Biochemist: What is the target, and where does the binder sit?

Structural biologist: It is a DUF3298 domain-containing protein, possibly just one domain of it. The site consists of strands and adjoining loops, largely hydrophobic with some polar and charged residues. All structures and outcomes here are computed predictions rather than measurements.

Biochemist: The target sequence is: MSEKVYDVDLPSPKFGMFDPVFYDGMRTEIANNNFYYAYDESGVMCPWYYIPIFMDGFISIQLVPETDLKGVSND

The starting design, a 79-residue minibinder, is: SEPEVKAEYLPEEDLYRVSVILEEGASEYVIEQARQLANDIGKSFVRVYKEQYENEGPATIDVYYNPDKNQVEADITIQ

The two are predicted to dock like this:
Amino acid sequence: MSEKVYDVDLPSPKFGMFDPVFYDGMRTEIANNNFYYAYDESGVMCPWYYIPIFMDGFISIQLVPETDLKGVSND
Amino acid sequence: SEPEVKAEYLPEEDLYRVSVILEEGASEYVIEQARQLANDIGKSFVRVYKEQYENEGPATIDVYYNPDKNQVEADITIQ
């Protein structure tokens, strides 16, 4: 039996490379243009993005779901 | 399937290092894709850093493959 493995349409990414975003109230930006698709904690299929995070004494690059990001309208 | 990425500050070198960790047996193509990812993350790192700390100094990003650790590294200096 030859059936499609999945019927889920992949949602269009809301953000592009270097777009400013908020994550957990912290302003940052999208660090890549090669989106990864996966389910978030709530079971929503969405793009995932690398973002740089800075806090005093702490630096990380995080891979986060689009559903955790808010856009920034400052341009 | 997405590569693990780490960031750290190296105080003796006074630079930041973004490392893209590769799986064993990574091809030259995969290494080149990791170099592109590291470079892009490095550019974003510099922009976010400069905005947060109101820094306008020059920055450099040096991207290279480290065969001993099987990872691509972006060494970032910000003045």

How do they meet?

Structural biologist: The binder's first helix lies across target F18, E29, Y50, P52 and F54. Its opening loop and first two strands reach target Y36, Y50, I59, I61 and L63. Each round is compared with the baseline, the best design so far.

Biochemist: What does S44F do in the binder's helix?

Structural biologist: Its predicted effect is strongly negative. Serine nestles against target F18, A31 and P52 and hydrogen bonds to E29. Phenylalanine cannot make that bond and probably crowds the space; the binder has no reliable placement.

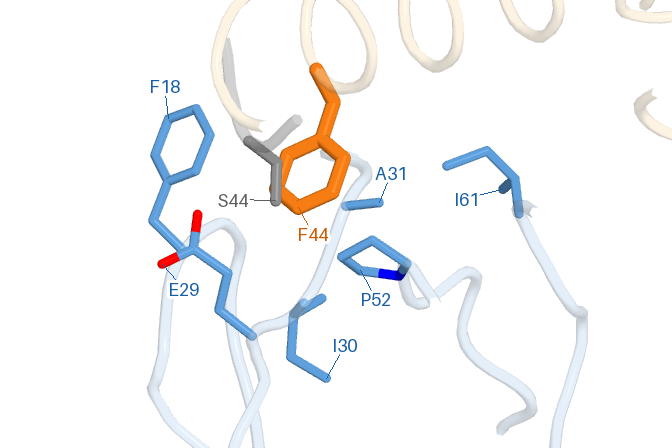
S44F, old side chain gray and new orange, with target F18, E29, A31 and P52 in blue. In every panel, a dashed line is a polar contact in that particular model; some don't hold up in repeat predictions, and the text doesn't count them.

Biochemist: And Q52K, further along the helix?

Structural biologist: The predicted effect is positive, so K52 enters the baseline. Both side chains rest on target F54, while binder Y49 shifts from target F54 to I59. Lysine's long hydrocarbon stem may suit the ring better.

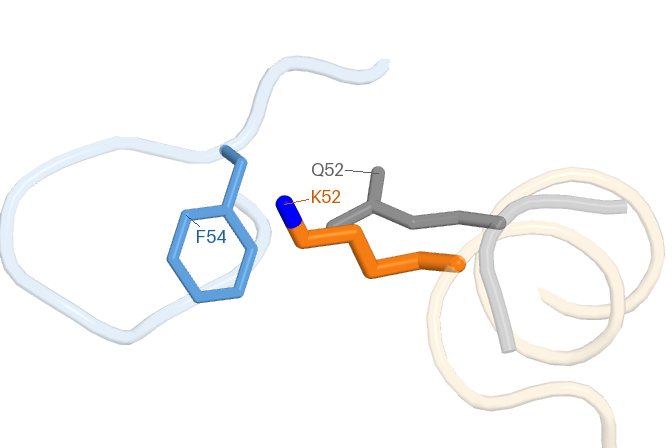
Q52K beside target F54.

Biochemist: What about E2D in the opening loop?

Structural biologist: That comes out negative. Glutamate lies against target Y36 and L63 and hydrogen bonds to Y36. Aspartate, one carbon shorter, only grazes them, apparently lacking the reach.

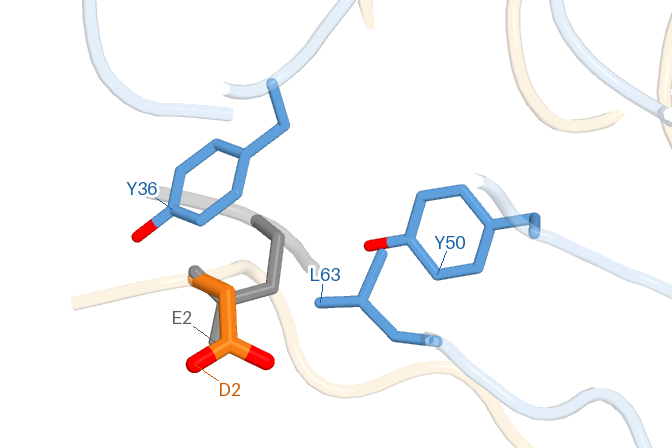
E2D with target Y36, Y50 and L63.

Biochemist: How does S44N fare?

Structural biologist: The prediction is sharply negative. Serine bonds to target E29 and touches A31, whereas the asparagine variant has no dependable pose. Polarity alone seems insufficient when the side chain grows.

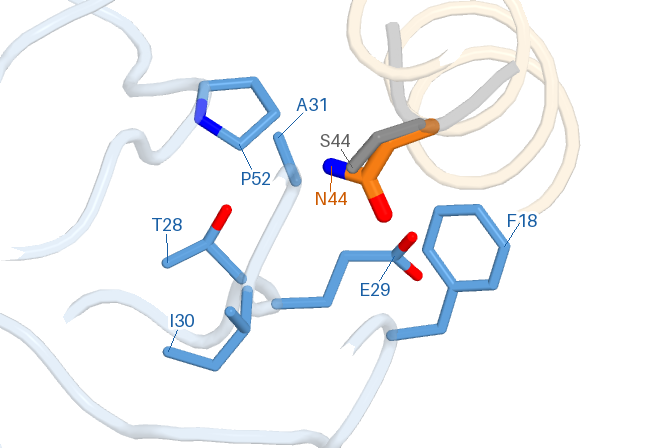
S44N laid onto the earlier design's pose, near target F18, E29 and A31.

Biochemist: And S44L?

Structural biologist: Again, a large negative effect is predicted. Leucine removes the hydroxyl that bonds to target E29 and adds branched bulk near A31. How this variant would dock is uncertain.

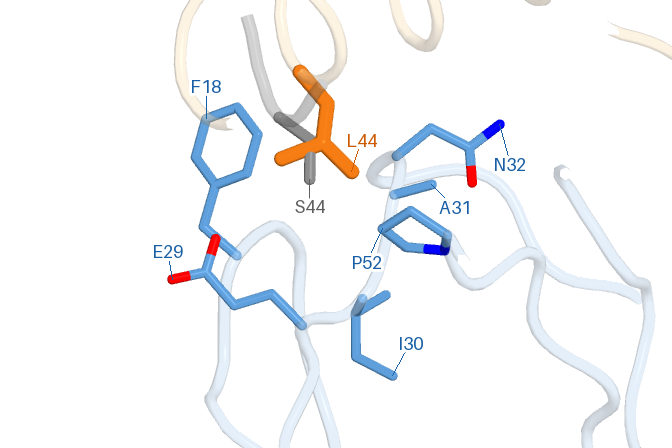
S44L among target F18, E29, A31 and P52.

Biochemist: What happens with V5E on the first strand?

Structural biologist: The predicted effect is heavily negative. Valine sits against target Y50 and I61, and with glutamate no convincing complex emerges. Burying a charge on that hydrophobic patch is probably costly.

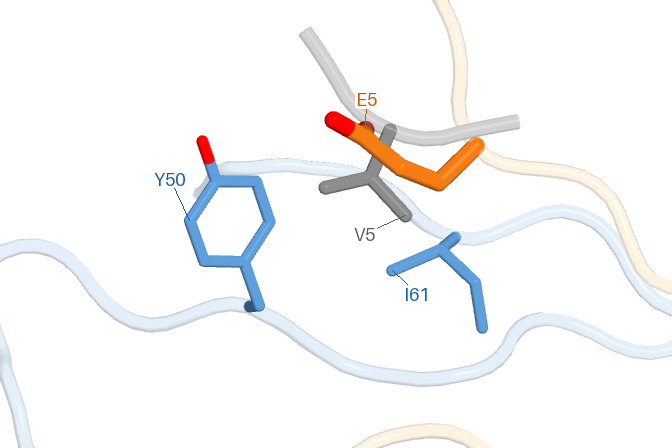
V5E facing target Y50 and I61.

Biochemist: Back in the loop, what does E2P give?

Structural biologist: A positive predicted effect, and P2 joins K52 in the baseline. Proline gives up the hydrogen bond to target Y36 but still covers Y36 and L63. Its nonpolar ring plausibly suits them and may steady the loop.

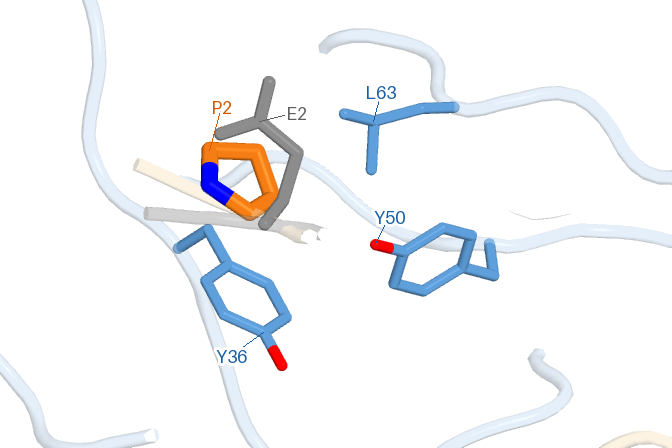
E2P near target Y36, Y50 and L63.

Biochemist: How about Y49L in the helix?

Structural biologist: This round is predicted to be negative. Tyrosine touches target I59; leucine touches both F54 and I59, and binder A7, Y16 and F45 gain contacts too. Those additions do not explain the decline.

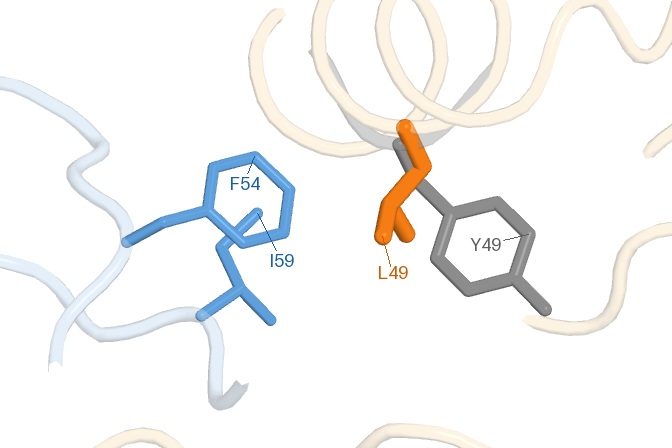
Y49L with target F54 and I59.

Biochemist: What comes of P3V in the opening loop?

Structural biologist: The predicted effect is neutral, so P3 stays. Valine loses proline's contact with target Y36 but keeps the backbone hydrogen bond to Y50, which may matter more than the side chain.

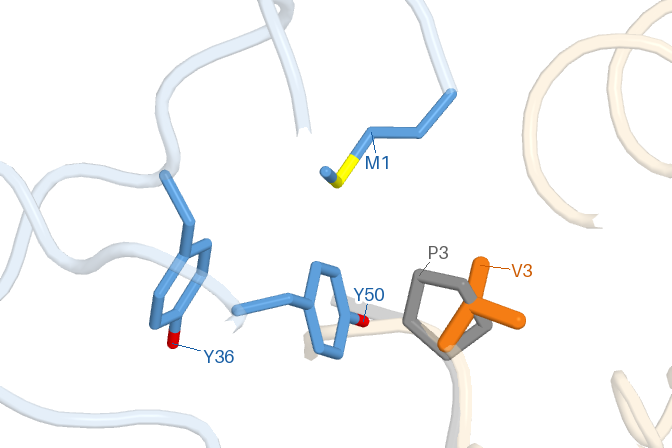
P3V alongside target M1, Y36 and Y50.

Biochemist: And S44R?

Structural biologist: Strongly negative in the prediction. Arginine replaces the hydrogen bond to target E29 with a salt bridge and touches F18, I30 and A31. However, binder K43 and R47 lose target F18, and binder Y49 loses I59. Despite gains elsewhere, fitting so large a residue seems to disturb the helix's seating.

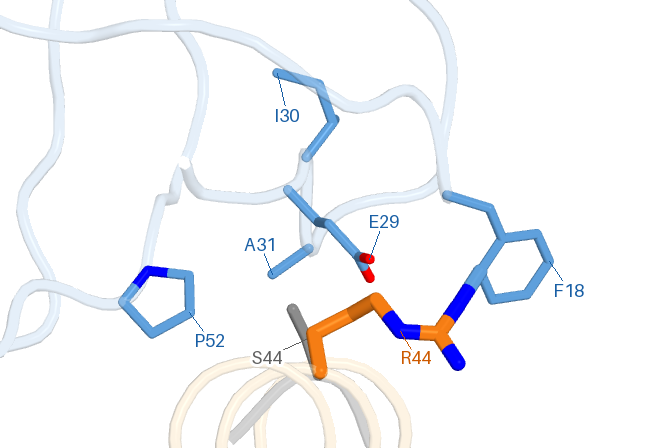
S44R among target F18, E29, I30 and A31.

Biochemist: What does Y49R do?

Structural biologist: It has a large negative predicted effect. Arginine lies on target F54 instead of tyrosine's partner, I59. A charged group may be a poor substitute for the ring in this hydrophobic spot.

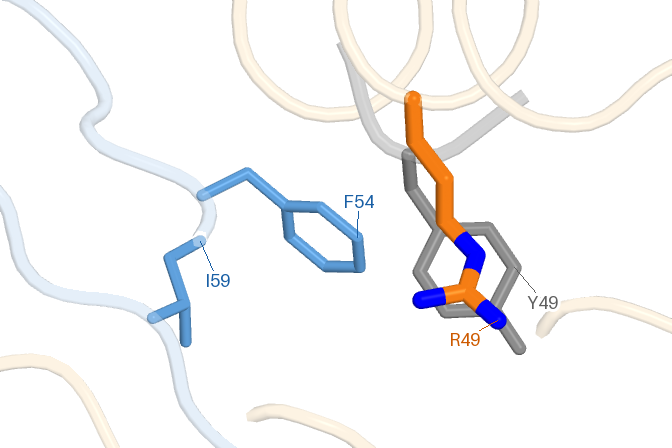
Y49R beside target F54 and I59.

Biochemist: And F45M, also in the helix?

Structural biologist: The predicted effect is strongly positive, and M45 is carried into the baseline. Phenylalanine touches target I59, while methionine reaches P52 as well. Binder A7 gains target S60, and binder Y16 gains F58 and I59. The flexible, still hydrophobic chain may let helix and strands settle together.

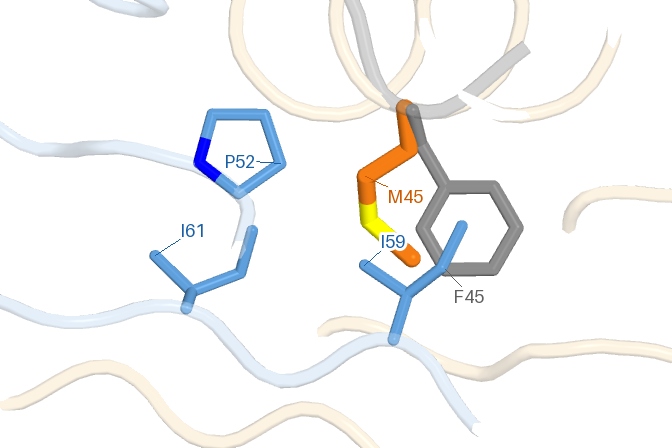
F45M with target P52, I59 and I61.

Biochemist: How does Y16T on the second strand turn out?

Structural biologist: Negative, by the prediction. Tyrosine spans target F58 and I59, but threonine just brushes I59, probably because it is too short. The hydrogen bond from binder Q33 to target N34 also disappears.

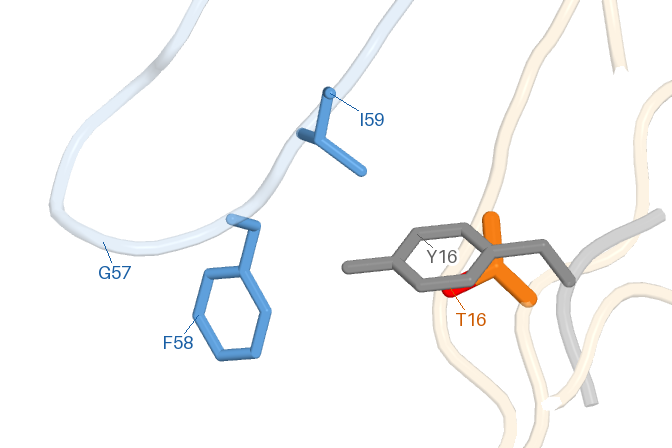
Y16T near target G57, F58 and I59.

Biochemist: What about Y9A on the first strand?

Structural biologist: Here the predicted effect is very negative. Tyrosine leans on target F58, whereas alanine merely skims I59. Binder Y16 also loses F58, and binder Q33 and Y49 lose target N34 and I59, respectively. The ring may therefore support the wider arrangement.

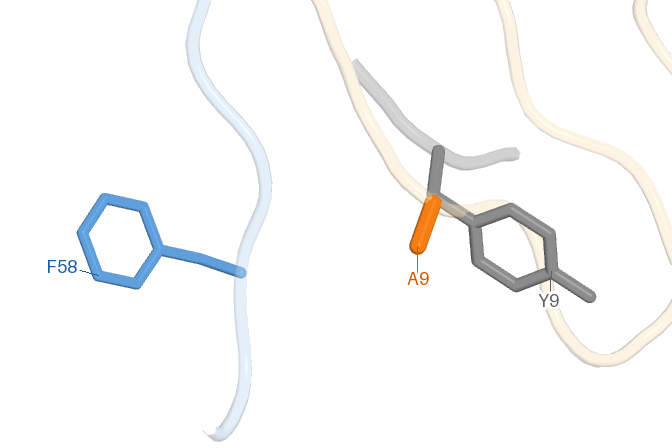
Y9A next to target F58.

Biochemist: And Y16F?

Structural biologist: A strongly negative effect is predicted. Without its hydroxyl, the ring keeps target I59 but trades F58 for F54. Binder Y9 loses F58 too, and the same Q33 and Y49 contacts vanish. The hydroxyl may help orient the ring, though the contacts do not clearly explain why threonine costs less.

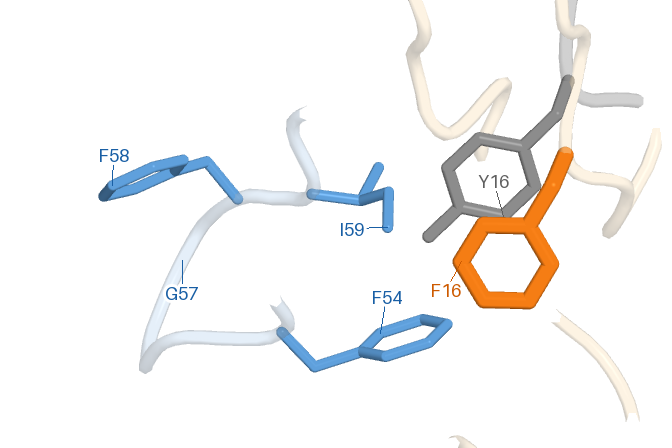
Y16F with target F54, F58 and I59.

Biochemist: What happens with K52F?

Structural biologist: Its predicted effect is negative. Phenylalanine touches target F54 as lysine does, but binder V48 loses F54 and binder Q33 loses its bond to N34. The new ring may get in its neighbour's way.

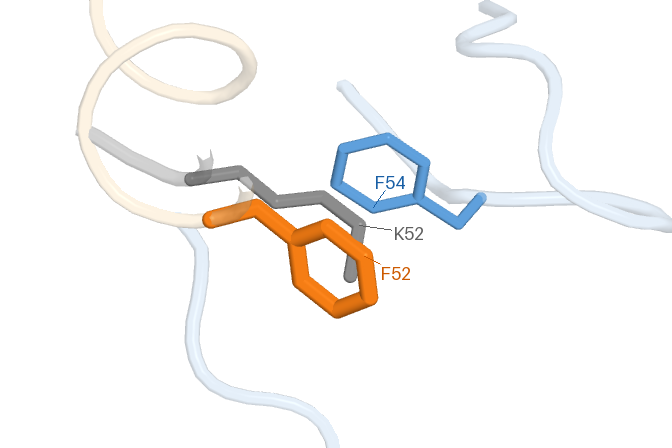
K52F against target F54.

Biochemist: And Y49F?

Structural biologist: The prediction is negative. The ring moves from target I59 to F54, and binder Y9 and Y16 both leave target F58. Leucine and arginine here also contact F54, so tyrosine may favor a better seating, although its hydroxyl has no evident target partner.

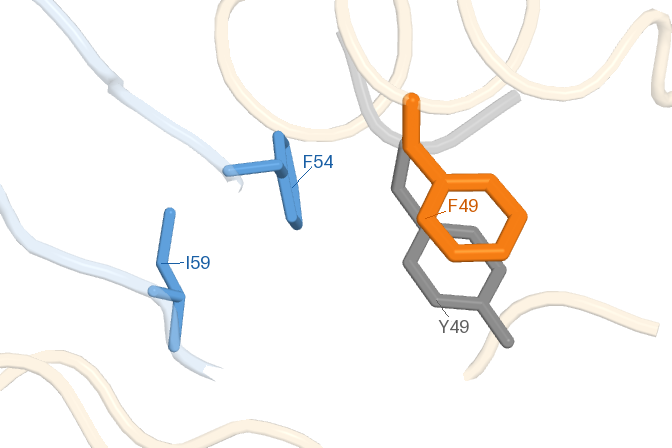
Y49F near target F54 and I59.

Biochemist: Which design is best overall?

Structural biologist: The one carrying E2P/F45M/Q52K. Its predicted effect relative to the start is strongly positive, and its interface is modelled with confidence. Its sequence is: SPPEVKAEYLPEEDLYRVSVILEEGASEYVIEQARQLANDIGKSMVRVYKEKYENEGPATIDVYYNPDKNQVEADITIQ

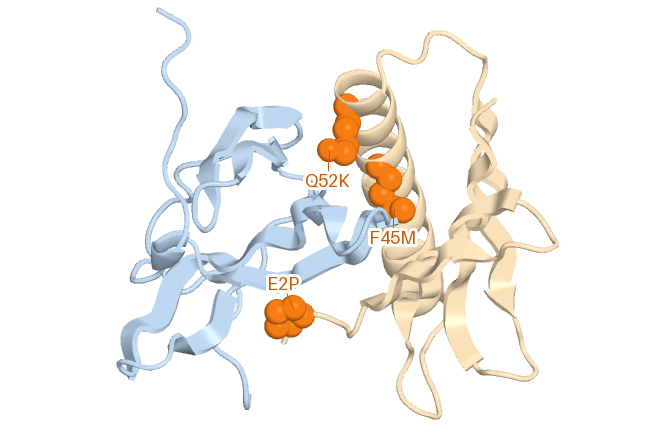
The whole final complex, target pale blue and binder pale orange, with the E2P/F45M/Q52K side chains as orange spheres.

Biochemist: So what does this target want from a binder?

Structural biologist: The predictions favor closely fitted hydrophobic contacts with a few polar anchors. On the helix, that means small S44 bonding to target E29, beside R47's salt bridge to the same residue, and flexible M45 on target P52 and I59. Binder V48 and K52 cover target F54, with lysine preferred over glutamine or phenylalanine at 52.

They also favor tyrosines at binder positions 9, 16 and 49 around target F58 and I59, nonpolar V5 on target Y50 and I61, and P2 on target Y36 and L63. Binder position 3 bonds through its backbone and accepts proline or valine.

They disfavor larger residues at binder position 44, even one that forms a salt bridge, along with aspartate at 2, glutamate at 5 and leucine or arginine at 49. They also argue against removing the rings at 9 and 16 or the hydroxyls at 16 and 49.